Scientist: The binder covers a mostly helical surface of the hemerythrin-like domain-containing protein from Ahniella affigens, where nonpolar side chains lie between charged ones.

Target: MLRSACEVDAMSDLVWTQDLSVGIEAIDRQHRMLIDAINDLQASAGGTNRLLTSTVLKKLVAYVTLHFTFEEALMQCHSYDGLSEHRHDHGHFRNQIAGFQRRYEGGDSSVVNELAAFLKAWLRDHIMVEDKRYGIDLRAKGVC

Starting 64-residue minibinder: SNKIKLDEEVLEIIAETVKQIIKKFRDDDDGDDDDDFDWLKDFLKQFLDDDDFEKLLEIFKELT

Colleague: All structures and mutation effects here are computed predictions, not measurements. Each trial modifies the best design so far, and residues are the binder's unless marked as the target's.

Scientist: In helix 2, W39 rests against target K59, A62 and Y63, while L40 grazes target L66. Could you check whether W39Y/L40W gives the target a stronger partner?

Colleague: No, a far weaker one is predicted. W40 reaches target A62, Y63 and L66, but Y39 makes only glancing contacts and I14 leaves target F70. Relocating the bulk may shift the binder.

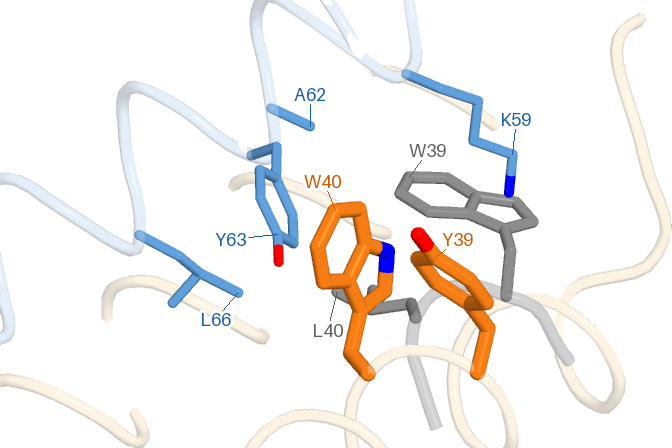
W39Y/L40W, with old side chains gray, new ones orange, and target K59, A62, Y63 and L66 blue. Only one of the repeated predictions is pictured each time, with dashes for its possible hydrogen bonds; the discussion ignores those that don't recur across predictions.

Scientist: In helix 1, I21 touches target A62 and L66, and F25 target K58 and K59. With L40 also changed, does I21A/F25Y/L40F hold on more tightly?

Colleague: Seemingly not; its predicted grip loosens greatly. No reliable placement emerges, so contacts cannot explain why.

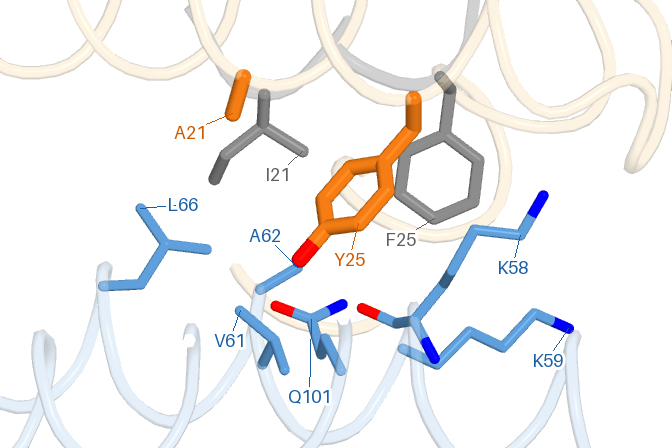
F25Y and I21A, laid onto the earlier pose, near target K58, K59, A62 and L66.

Scientist: I13 skims target T69, loop residue D29 has no lasting contact, and W39 sits as before. Does I13A/D29N/W39M outperform the starting design at binding?

Colleague: Yes, it is predicted to, and all three carry forward. M39 lies against target K59 and Y63, with a backbone hydrogen bond to the latter. Flexible methionine may fit better, though its effect isn't isolated.

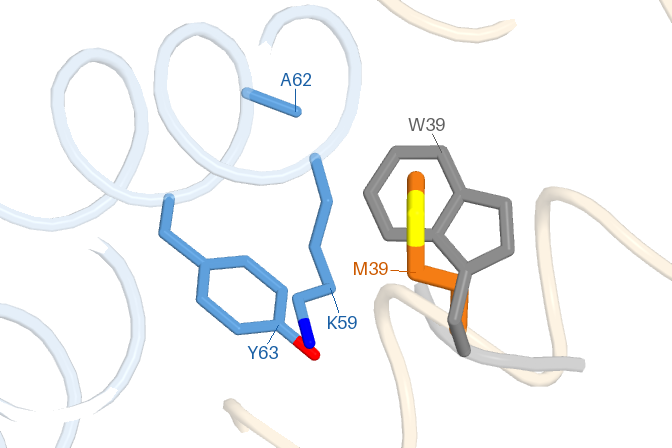
W39M beside target K59, A62 and Y63.

Scientist: Loop residue D7 touches target C77, and I21 now meets target A62, T65 and L66. Does D7P/I21L make a stronger partner?

Colleague: Yes, a stronger one is predicted, and both are kept. Their neighbours stay the same, so perhaps proline steadies the loop or leucine's shape fits better.

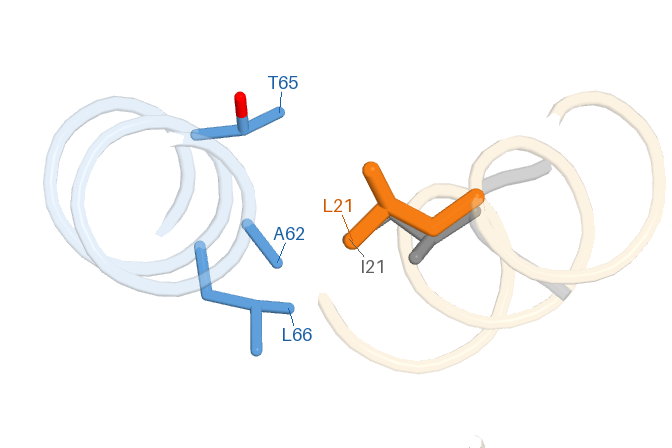
I21L beside target A62, T65 and L66.

Scientist: In the loops, I4 touches target C144, while D30 forms a salt bridge and backbone hydrogen bond with target K58. Does I4M/D30G grip more tightly?

Colleague: Seemingly not; the modelled grip stays similar, so neither is kept. M4 only brushes the target and G30 loses contact, suggesting that D30's bonds are dispensable.

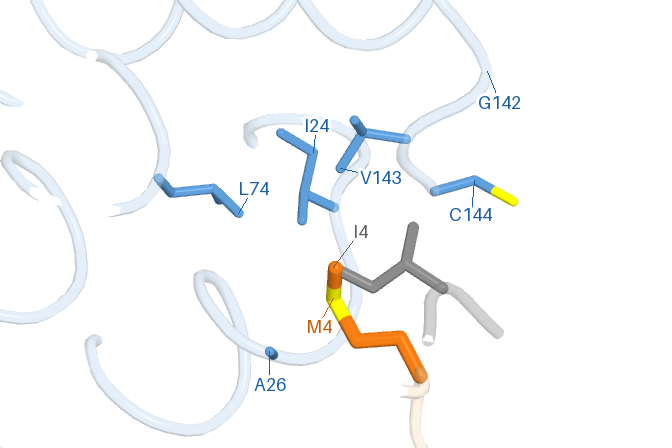
I4M near target I24, A26, L74, V143 and C144.

Scientist: F25 leans on target K58, and Q46, in helix 2, on target M33. Does F25L/Q46E outperform the best design so far?

Colleague: No, it is predicted to underperform. Both contacts persist, though D30 lets go of target K58. Leucine may cover that lysine's hydrocarbon stem less well than phenylalanine.

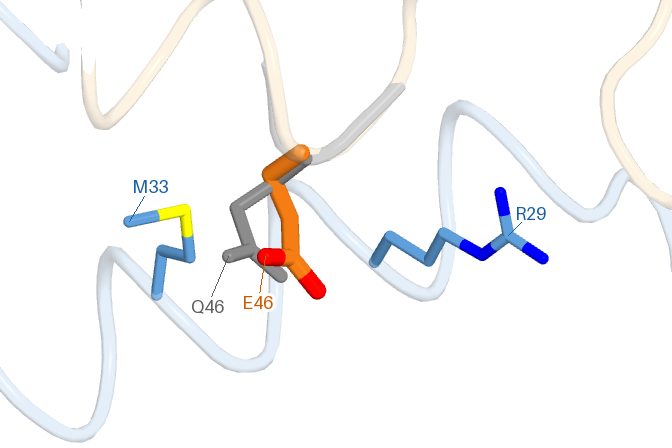
Q46E beside target R29 and M33.

Scientist: K3 lies near the like-charged target R29, L21 covers target A62, T65 and L66, and D36 pairs with target K58. Does K3N/L21E/D36Q make a stronger partner?

Colleague: No, a much weaker one is expected. N3 and Q36 have no stable contacts, and E21 loses target L66. Charge on a nonpolar patch probably hurts, as may the lost pairing.

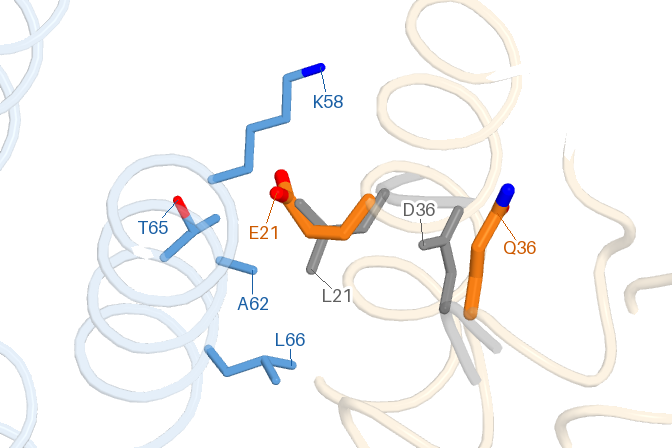
L21E and D36Q near target K58, A62, T65 and L66.

Scientist: Loop residue L6 touches target F70, D33 has no regular partner, and Q46 meets target M33. Does L6Q/D33E/Q46E hold on more tightly?

Colleague: Seemingly yes, as modelled, and all three carry forward. Q6 still touches target F70, while E46 adds a salt bridge and backbone hydrogen bond to target R29. That pairing may help, but E46 doesn't form it in F25L/Q46E, so credit is uncertain.

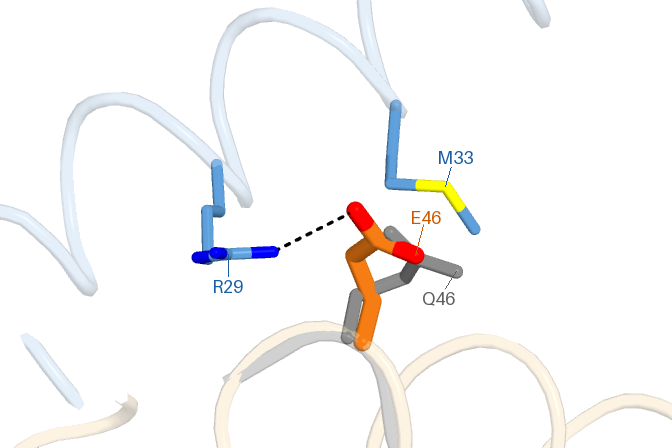
Q46E with target R29 and M33.

Scientist: I14 contacts target L66, T69 and F70; F47 spans target A26, R29, Q30 and F70; L57, in helix 3, has no lasting contact. Does I14L/F47I/L57M bind better?

Colleague: No, the designs are predicted to perform alike, so nothing is kept. L14 retains its neighbours, and I47 holds only target Q30 and F70, which may suffice.

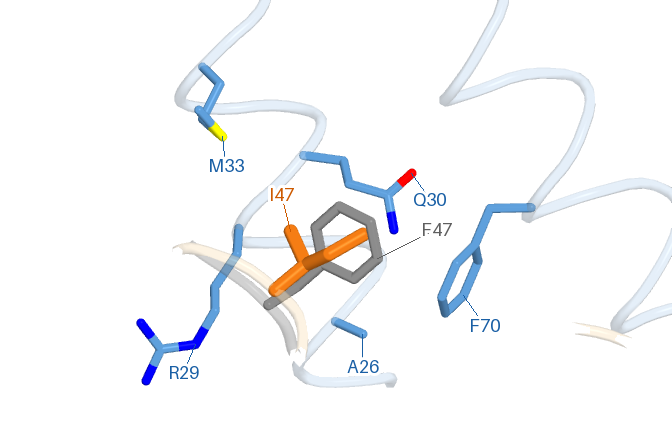
F47I near target A26, R29, Q30 and F70.

Scientist: N2 grazes target E25, E9 touches target C77, and L21 covers target A62, T65 and L66. Does N2Y/E9H/L21K make a stronger partner?

Colleague: No, a weaker one is predicted. H9 adds target A73, but K21 loses target L66, as glutamate does. That patch seems to disfavor either charge.

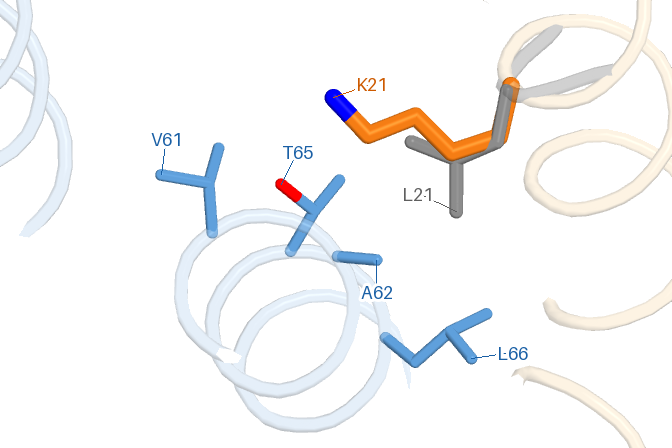
L21K near target A62, T65 and L66.

Scientist: V18 brushes target L66, F25 meets target K58, and F47 spans its patch around target F70. Does V18T/F25L/F47I grip more tightly?

Colleague: Seemingly not; its computed grip loosens. T18 and L25 keep their neighbours, but I47 covers less and M39 no longer nestles against target Y63. F25L is again a suspect.

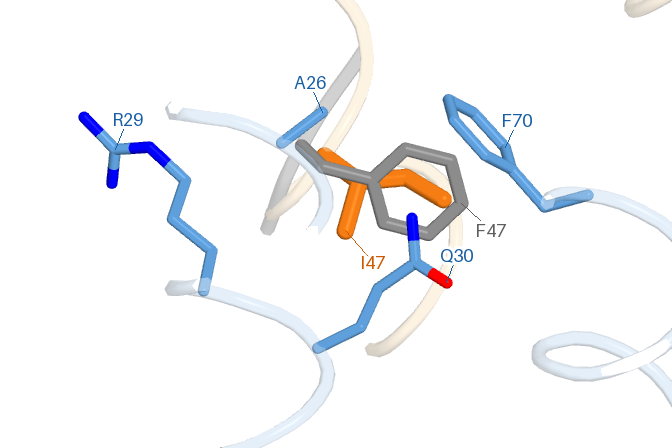
F47I beside target A26, R29, Q30 and F70.

Scientist: F25L/D32G/F47I replaces those same rings, plus a loop aspartate without stable contacts. Does it outperform the best design so far?

Colleague: No, it is expected to underperform, with the same contacts lost. Since F47I is tolerated in an earlier trial, F25L looks the likelier cause.

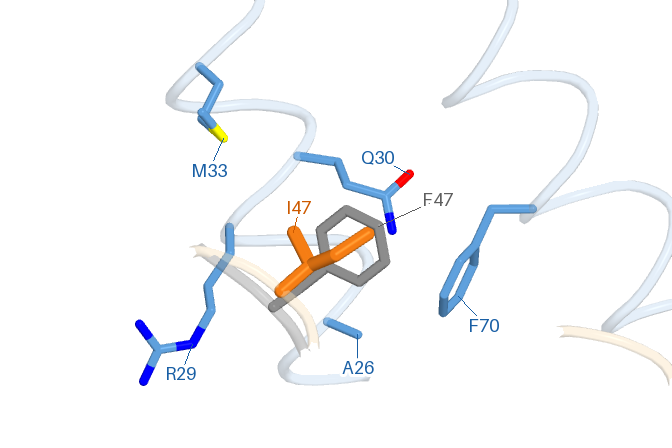
F47I with target A26, R29, Q30 and F70.

Scientist: Could you check whether E9K/F47I, changing the glutamate against target C77 and the ring against target F70, makes a stronger partner?

Colleague: No, an equivalent one is predicted, and it isn't kept. Both contacts survive, so position 9 apparently tolerates reversed charge.

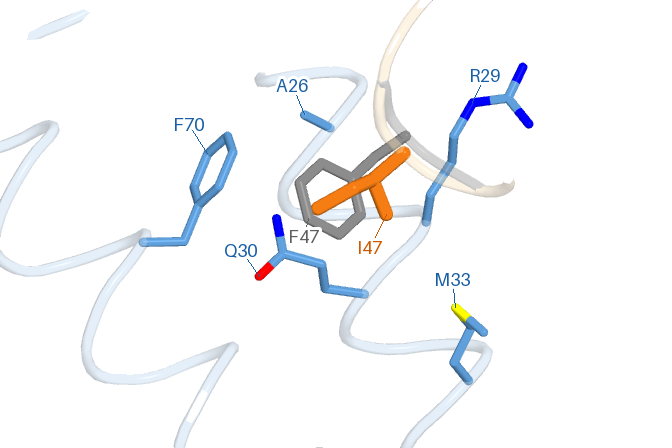
F47I among target A26, R29, Q30 and F70.

Scientist: V10, in helix 1, meets target F70, A73 and L74, D36 pairs with target K58, and F47 covers its usual patch. Does V10L/D36E/F47R hold on more tightly?

Colleague: Seemingly not; its modelled grip loosens sharply. L10 loses target L74, E36 loses the salt bridge, and R47 leaves the patch for target M33. Arginine probably suits target F70 poorly, though any of the three mutations could contribute.

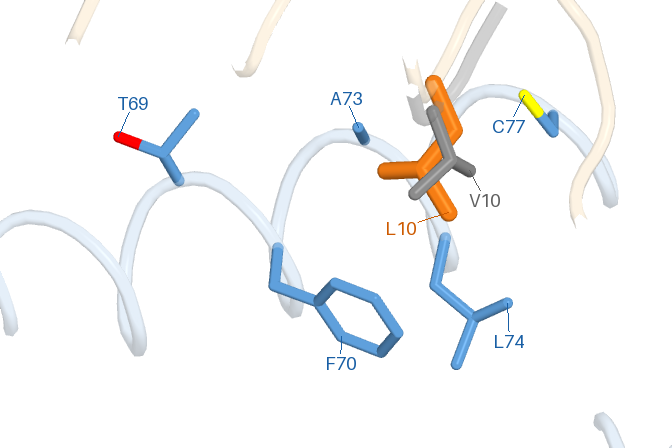
V10L near target F70, A73 and L74.

Scientist: I4 rests on target C144, and F47 sits as before. Does I4M/F47I outperform the best design so far?

Colleague: No, they are predicted to perform alike, so neither mutation is adopted. M4 keeps target C144, and I47 target Q30 and F70. Both sites seem to accept another nonpolar shape.

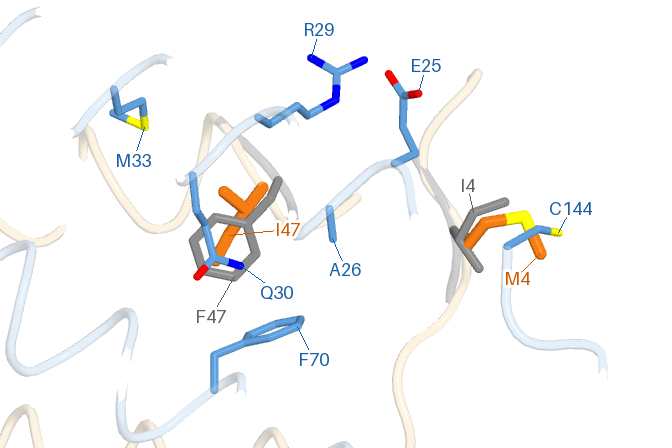
F47I and I4M near target A26, Q30, F70 and C144.

Scientist: S1 has a backbone hydrogen bond to target R29. T17 lies against target T65, L66 and T69, hydrogen bonding to the last, and F25 meets target K58. Does S1K/T17F/F25L make a stronger partner?

Colleague: No, a weaker one is expected. K1 loses contact, F17 keeps its neighbours without the hydrogen bond, and L25 only skims target K58. L21 also leaves target T65 and L66, perhaps crowded by the new ring, although F25L alone might explain the outcome.

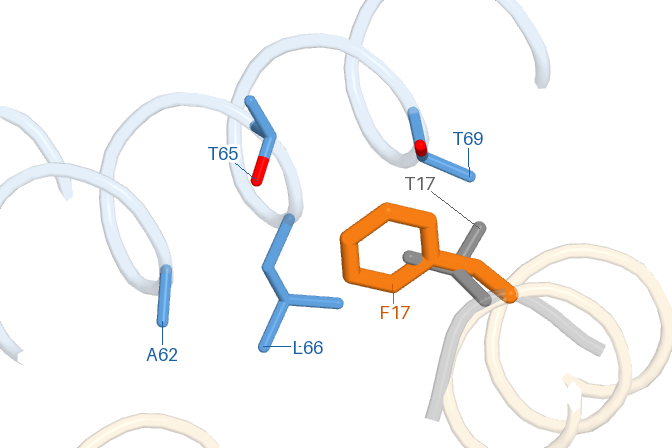
T17F near target A62, T65, L66 and T69.

Scientist: With I4 on target C144 and F25 on target K58, does I4V/F25N tighten the hold?

Colleague: Seemingly not; the predicted grip loosens. Both contacts remain, but D30 loses its backbone hydrogen bond to target K58. Small, polar asparagine may be another poor cover for the lysine's stem.

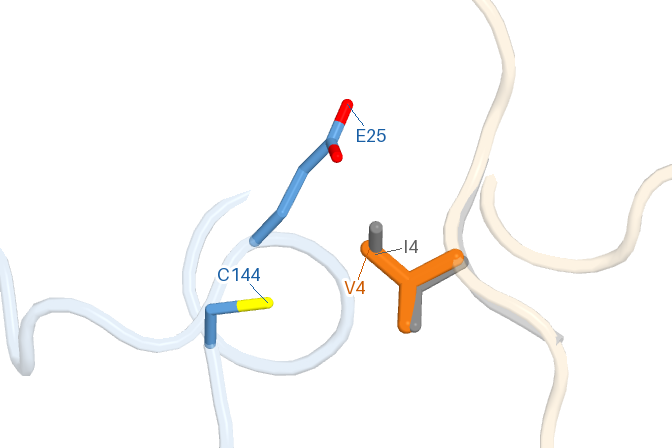
I4V near target E25 and C144.

Scientist: Which design is best overall?

Colleague: The one carrying L6Q/D7P/I13A/I21L/D29N/D33E/W39M/Q46E, which is predicted to bind far better than the start, with a confidently modelled interface.

Final design: SNKIKQPEEVLEAIAETVKQLIKKFRDDNDGDEDDDFDMLKDFLKEFLDDDDFEKLLEIFKELT

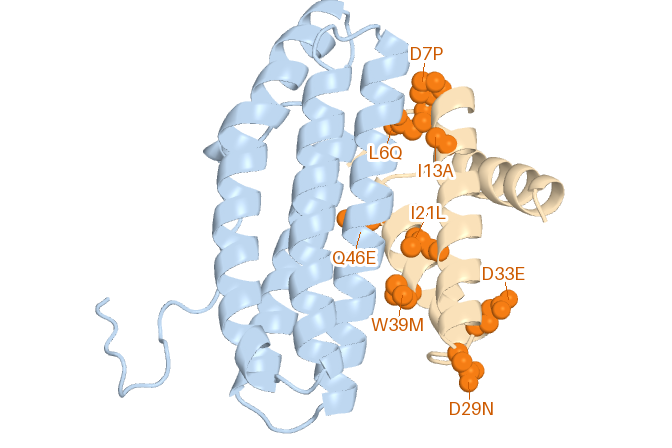
The final complex, with the target pale blue, the binder pale orange and the changed side chains as orange spheres.

Scientist: What does this target want from a binder?

Colleague: The predictions favor nonpolar cover around target L66 and F70, supplied by V10, I14, L21, F43 and F47, with isoleucine also acceptable at 47. Around that, they favor methionine at 39 against target Y63, phenylalanine at 25 against target K58, and T17 hydrogen bonding to target T69. Acidic D36 and E46 pair with target K58 and R29.

They argue against charge at 21, arginine at 47, aromatic bulk at 40 and replacing F25. Since every trial combines mutations, each of these preferences remains an inference.